Designing a minibinder against a von Hippel-Lindau beta domain protein

Let us begin with an arginine. It sits on a strand of the target, offering its backbone for hydrogen bonds, its long stem for packing and its charged tip for a salt bridge. That target is a von Hippel-Lindau disease tumour suppressor beta domain-containing protein from Orbiliaceae, and our sequence may be just one domain of it.

Here is the target: MMPYFIQPIHPDNEPGSRSVNGDKAVKLIFINNRASAVRLWWLDYNGKRVDYGTVGDGEIKEMDTYVTHPWVLVDESSGSVLGIFHPGPRTGRVILI

And here is our starting minibinder, of 88 residues: QPPYNFIFFPLDDSVSPRTDAAIALIRGARIAAENPGVAAEILRRVARFVRRRLLDPEGARRRRRRSRSRRPPPTAEEEAERRRRAAQ

Here is the predicted structure of the unmutated complex.
């Protein structure tokens, strides 16, 4: 059994990033430890951001999604893109620090 | 971009605050060792997470009130069908 780690993709790689299929469902659990809310943007099948709301300071949000579906995470207060996250094939916990 | 914006770990089982804290310590220590120039900041953020995850009763209440997610994104098949209907 290998540990499964997917590094966040640098925000400069958002062009060309898109959802591919809904073949394998996975769950992501976002745990926000940052002082500001983080906005969750789903990159759809055309690479366009779709707003899925925020996870506030100290909050935990469970998100059902699929392998191949990128998520752009944006610090709400600064507008900075924190990263682009690709779910792996197993349920993942993402701690935002 | 700093390497410590995320601590990710794949875990299928139900996870407790103690497990989250333990993993954050283990992973955070590794990230700090790999990034000595910012190790102190990494460890401060991890320590803050651990304190809040274990000892913040207000955070626990907020977590409970907001634990449910929105519906998942559509599958490729659902999106294609939606587009076909919109074109009619």
């Amino acid at each position: 059994m290998m540990p499964y780690f997917i590094q966040p993709i640098h925000p400069d790689n958002e062009p060309g990033s898109r959802s591919v299929n809904g073949d394998k469902a996975v769950k992501l659990i976002f745990i926000n430890n940052r002082a500001s809310a983080v906005r969750l943007w789903w990159l759809d099948y055309n690479g366009k951001r779709v707003d899925y709301g925020t996870v506030g300071d100290g909050e935990i949000k469970e998100m059902d999604t699929y392998v191949t579906h990128p998520w752009v995470l944006v610090d709400e207060s600064s507008g900075s893109v924190l990263g682009i996250f690709h779910p792996g094939p197993r349920t993942g916990r993402v701690i935002l620090i | 971009q700093p390497p410590y914006n995320f601590i990710f770990f794949p875990l299928d089982d139900s996870v407790s605050p103690r497990t989250d804290a333990a993993i954050a310590l283990i992973r955070g220590a590794r990230i700090a060792a790999e990034n000595p120039g910012v190790a102190a900041e990494i460890l401060r953020r991890v320590a803050r997470f651990v304190r809040r995850r274990l000892l913040d009763p207000e955070g626990a209440r907020r977590r409970r009130r907001r634990s449910r997610s929105r519906r998942p994104p559509p599958t490729a098949e659902e999106e294609a069908e939606r587009r076909r209907r919109a074109a009619q």

The arginine is target Arg93. The binder lays a strand alongside it, brings two helices up nearby, and sends a loop rich in arginine and proline towards target Trp42 and Tyr45. Every structure and binding outcome here is computed, and none has been tested by experiment. Each candidate is made from the best design so far, which we call the baseline, and is compared with it.

1. Following p.Asp20Gln, in the first helix, this binder is predicted to bind less tightly. Binder Asp20 forms a salt bridge with target Arg93, which neutral glutamine cannot do. The lost charge is a plausible cause, but the variant cannot be placed reliably on the target, so its contacts are unknown. We keep aspartate.

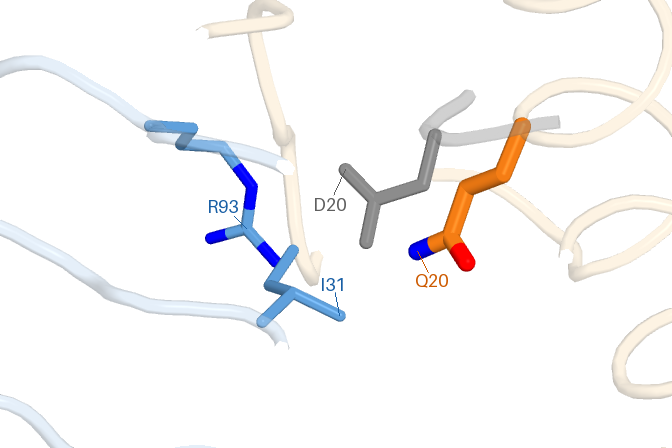
The p.Asp20Gln variant laid onto the earlier pose, with the old side chain gray, the new one orange, and target Ile31 and Arg93 blue. The close-ups each come from a single predicted structure, whose polar contacts are dashed; only those that persist from model to model count as bonds in the text.

2. As a result of p.Leu11Ala and p.Ala76Pro, predicted affinity increases. Just past the binder's strand, Ala11 keeps the backbone hydrogen bond to target Thr91 and now rests against target Arg93. In the binder's last helix, Pro76 still touches target Tyr45 but gives up a backbone hydrogen bond to it. The binder's long loop also resettles, bringing its Arg71 against target Asp64 and Tyr66. Less bulk at one site or more rigidity at the other may help; we cannot separate them. Both changes enter the baseline.

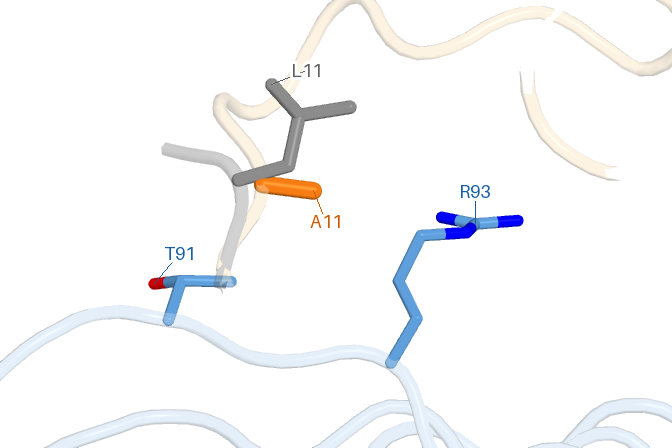
The p.Leu11Ala change beside target Thr91 and Arg93.

3. In the model, p.Phe6Met appears inconsequential for binding. From the binder's strand, phenylalanine contacts target Leu73, Leu82, Gly83 and Leu96. Methionine keeps Leu82 and Leu96 and trades the others for target Pro8 and Val94. A flexible hydrophobic chain seems able to stand in for the ring on this greasy surface. The baseline stays as it is.

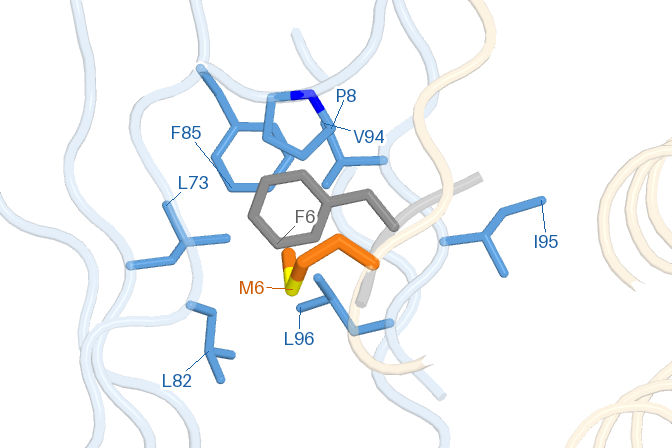
The p.Phe6Met change among target Pro8, Leu73, Leu82, Val94 and Leu96.

4. With p.Asp20Tyr and p.Pro76Asn, interaction with the target is expected to be disfavoured. Binder Tyr20 leans on target Arg93, but the salt bridge is gone. Binder Asn76 keeps contact with target Tyr45, reaches target Asn21, and adds hydrogen bonds to target Gly22 and Tyr45. Since both candidates lacking binder Asp20 fare worse, the missing charge is a reasonable suspect, although removing the proline could also contribute. We take neither change.

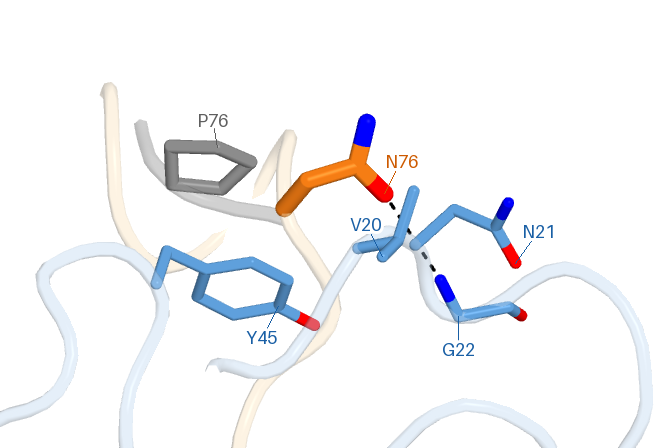
The p.Pro76Asn change with target Val20, Asn21, Gly22 and Tyr45.

5. The p.Arg71Tyr variant shows reduced binding in the prediction. In the binder's long loop, arginine lies against target Asp64 and Tyr66, an acid and an aromatic ring that both suit its flat, positive tip. Tyrosine only grazes target Tyr52. The pose shifts, and binder Pro72 comes away from target Trp42 and Tyr52, suggesting that the arginine helps position the loop. We keep it.

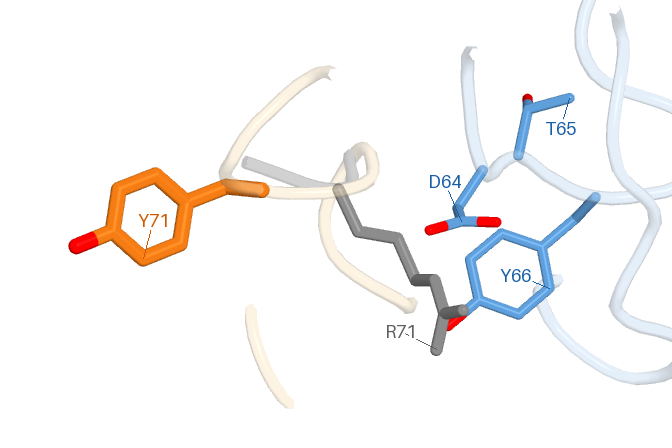
The p.Arg71Tyr change near target Asp64, Thr65 and Tyr66.

6. Following p.Arg45Gln, in the second helix, modelled binding is essentially unaltered. The binder's arginine touches target Ile97 and hydrogen bonds to its backbone, but sits near the like charge of target Arg34. Glutamine removes that repulsion, still touches Ile97, and hydrogen bonds to target Asn33 instead. The gains and losses may simply cancel, and the baseline stands.

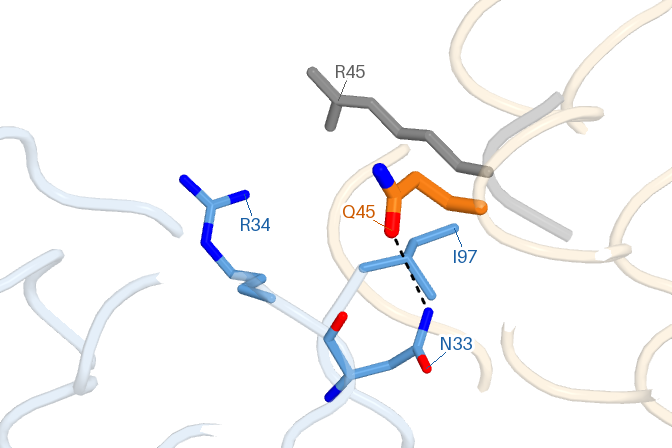
The p.Arg45Gln change with target Asn33, Arg34 and Ile97.

7. Following p.Arg68Leu, this binder is expected to hold the target less tightly. This loop arginine only brushes target Lys61, Glu62 and Asp64, and leucine brushes Asp64 alone. Such faint contacts do not explain the result, though a positive side chain may suit those two acids better than a hydrophobic one. Arginine stays.

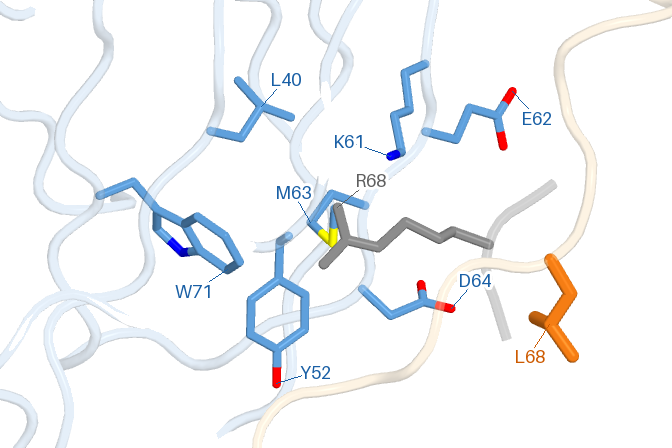
The p.Arg68Leu change near target Lys61, Glu62, Met63 and Asp64.

8. As a result of p.Pro73Tyr, computed affinity decreases. This loop proline sits against target Trp42, while its backbone hydrogen bonds to target Tyr45. Tyrosine preserves the bond but loses the tryptophan, as does binder Glu79. Proline rings fit well against aromatic faces and also restrain a loop, so the larger side chain may forfeit both benefits. We keep proline.

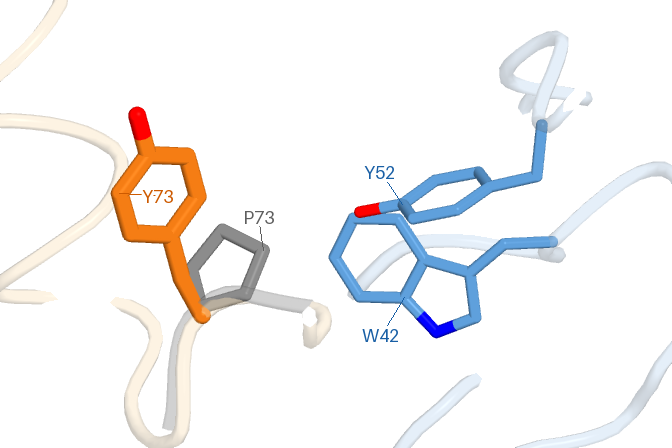
The p.Pro73Tyr change beside target Trp42 and Tyr52.

9. In the model, p.Glu79Ala appears detrimental to binding. Glutamate, in the binder's last helix, sits near the like charge of target Asp44, so you might expect its removal to help. But it also lies against that residue and target Trp42 and Tyr45, whereas alanine reaches only Tyr45. The packing seems to be worth more than the repulsion costs, and glutamate stays.

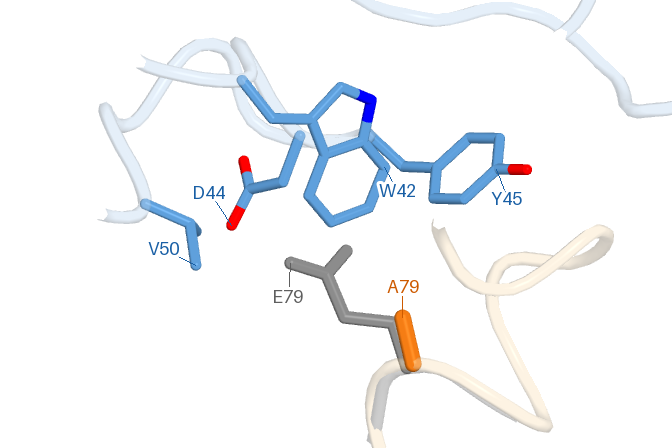
The p.Glu79Ala change with target Trp42, Asp44, Tyr45 and Val50.

10. Under p.Phe6Asp, interaction with the target is predicted to be disfavoured. The binder's ring nestles among target Leu73, Leu82 and Leu96, while aspartate finds no lasting partner. Recall that methionine is tolerated here. Together, these candidates suggest that the site wants nonpolar bulk, which a short, charged side chain cannot supply. We leave this change behind.

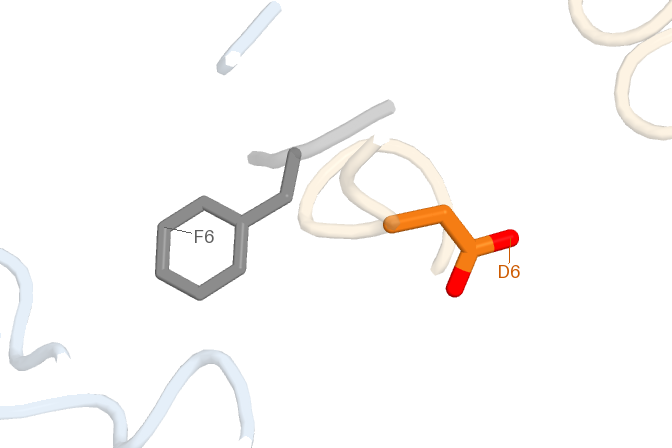
The p.Phe6Asp change, with the old binder laid onto the new pose and no target residue near enough to draw.

11. The p.Ile31Met variant shows about the same predicted binding. Isoleucine, in the binder's first helix, has no consistent contact with the target, and methionine just skims target Phe5. Although the binder's strand picks up some contacts, this position seems too peripheral for the swap to matter. The baseline is unchanged.

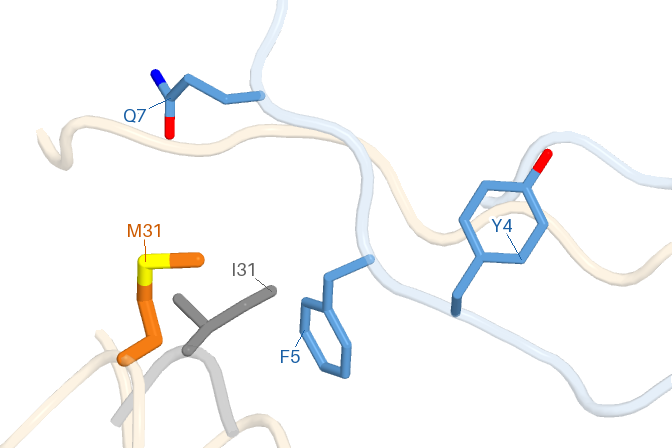
The p.Ile31Met change near target Tyr4, Phe5 and Gln7.

12. Following p.Pro10Ala, modelled binding is enhanced. At the end of the binder's strand, proline makes only glancing contact with target Arg90, Thr91 and Gly92. Alanine forms a backbone hydrogen bond with target Tyr4 and fits against both it and target Ile6. Binder Phe9 and Ile23 also gain target Phe5 and Pro3, respectively. Proline has no backbone NH, so supplying one probably lets the strand pair with the target's N-terminal segment. This becomes the baseline.

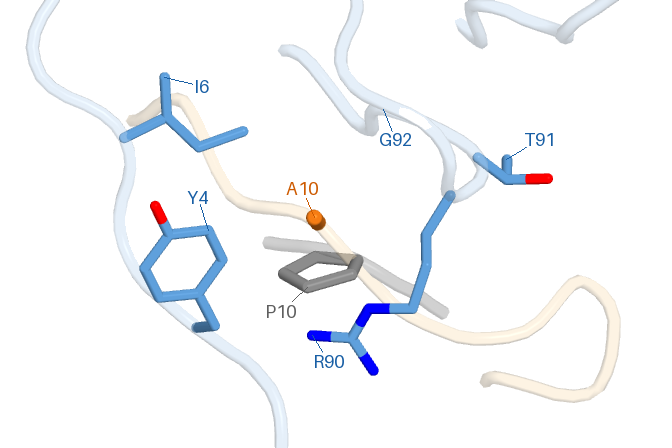
The p.Pro10Ala change with target Tyr4, Ile6, Arg90, Thr91 and Gly92.

13. Following p.Phe6Tyr, this binder is predicted to bind more tightly. Phenylalanine now contacts target Pro8, Leu82, Gly83, Phe85 and Leu96, and tyrosine retains only Pro8 and Phe85. Further along, binder Ala11 gains target Pro3. The contacts do not readily explain the improvement, and the new hydroxyl shows no hydrogen bond; perhaps the ring simply sits differently. We carry tyrosine forward.

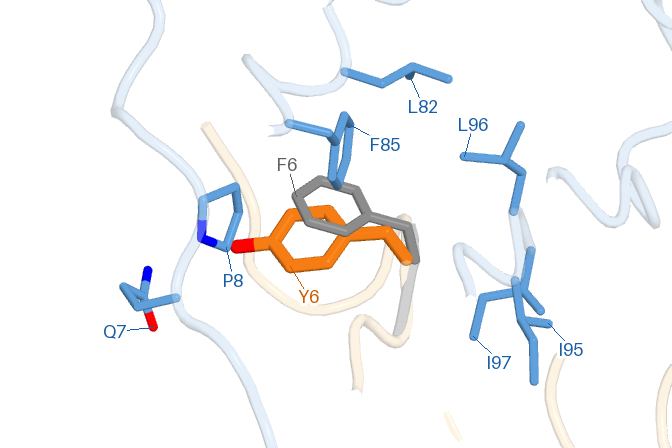
The p.Phe6Tyr change among target Pro8, Leu82, Phe85 and Leu96.

14. As a result of p.Tyr6Phe and p.Ala24Val, predicted affinity decreases sharply. Tyrosine's packing against target Pro8 and Phe85 gives way to light contact with target Pro8, Ile95 and Leu96. In the binder's first helix, Val24 reaches target Ile95, where alanine has no regular contact. Backbone hydrogen bonds vanish between binder Asn5 and target Ile97, and between binder Phe8 and target Ile6. Undoing the previous gain probably accounts for part of the loss, and valine may unsettle the strand in this setting. We keep neither.

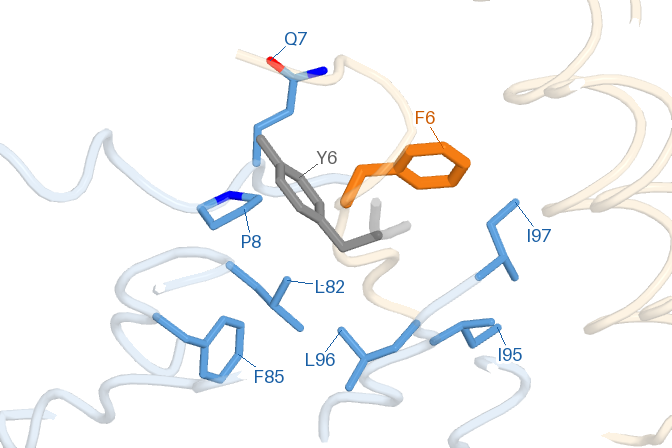
The p.Tyr6Phe change among target Pro8, Phe85, Ile95 and Leu96.

15. In the prediction, p.Arg83Met appears inconsequential for binding. Arginine, in the binder's last helix, forms a salt bridge with target Asp44, and methionine makes no persistent contact. This bridge may be exposed to water, where charge pairs often contribute little. The baseline keeps arginine.

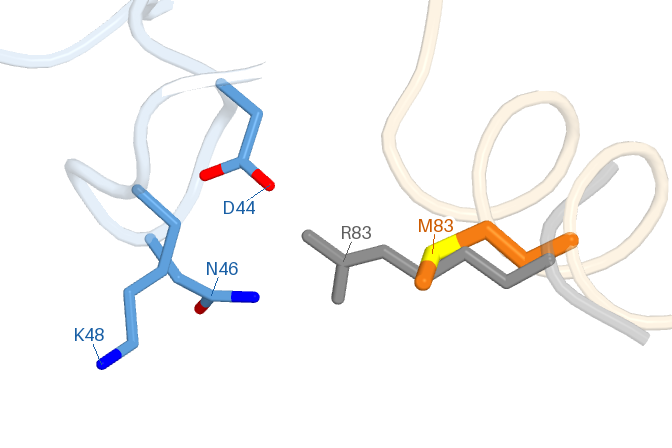
The p.Arg83Met change near target Asp44, Asn46 and Lys48.

16. With p.Ala24Val and p.Arg64Ala, interaction with the target is expected to be largely unaffected. Neither original residue has a stable target contact. Binder Val24 again meets target Ile95, and binder Ala64, in the long loop, grazes target Ile60. Unless the two changes offset each other, valine is tolerated alongside binder Tyr6, so we should not blame it alone for candidate 14. Neither change is adopted.

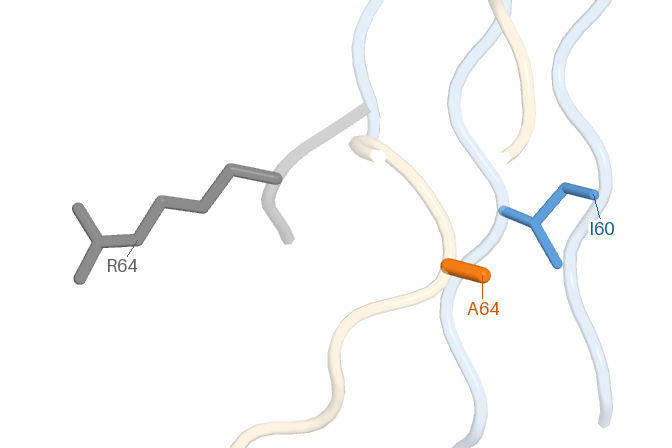
The p.Arg64Ala change near target Ile60, with the old binder laid onto the new pose.

Our best design is therefore candidate 13, carrying p.Phe6Tyr, p.Pro10Ala, p.Leu11Ala and p.Ala76Pro. Its predicted binding is far better than that of the starting design, and its interface is modelled with confidence.

Here is its sequence: QPPYNYIFFAADDSVSPRTDAAIALIRGARIAAENPGVAAEILRRVARFVRRRLLDPEGARRRRRRSRSRRPPPTPEEEAERRRRAAQ

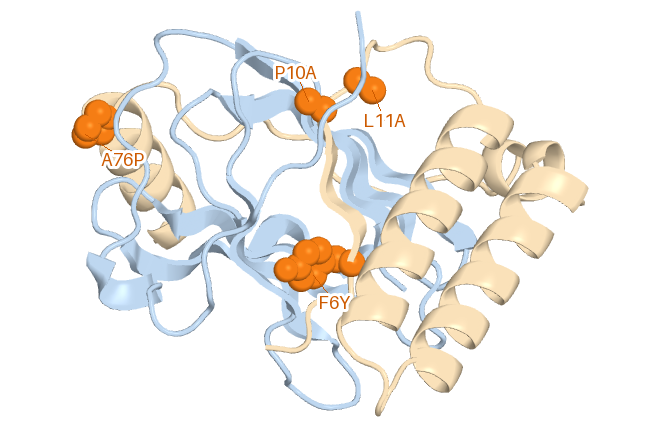
The whole final complex, with the target pale blue, the binder pale orange, and side chains that differ from the start as orange spheres.

So what does this target want? The predictions favour a binder strand whose backbone pairs on both sides, with target Arg93 and Ile95 on one and target Tyr4 and Ile6 on the other. Binder Ile7, Phe8 and Phe9 supply hydrophobic packing, though no candidate tests them. At binder position 6, tyrosine does best, while phenylalanine and methionine are comparable. Position 10 favours alanine, with its free NH, and alanine at 11 and proline at 76 are favoured as a pair.

Beyond the strand, the predictions favour aspartate at binder position 20, facing target Arg93, and arginines at binder positions 68 and 71, near target Asp64. The aromatic patch of target Trp42 and Tyr45 suits the compact ring of binder Pro73 and the reach of binder Glu79. Binder positions 31, 45 and 83 tolerate the replacements tried. The models argue against aspartate at 6, proline at 10, a neutral residue at 20, leucine at 68, tyrosine at 71 or 73, alanine at 79 and, most strongly, phenylalanine at 6 combined with valine at 24.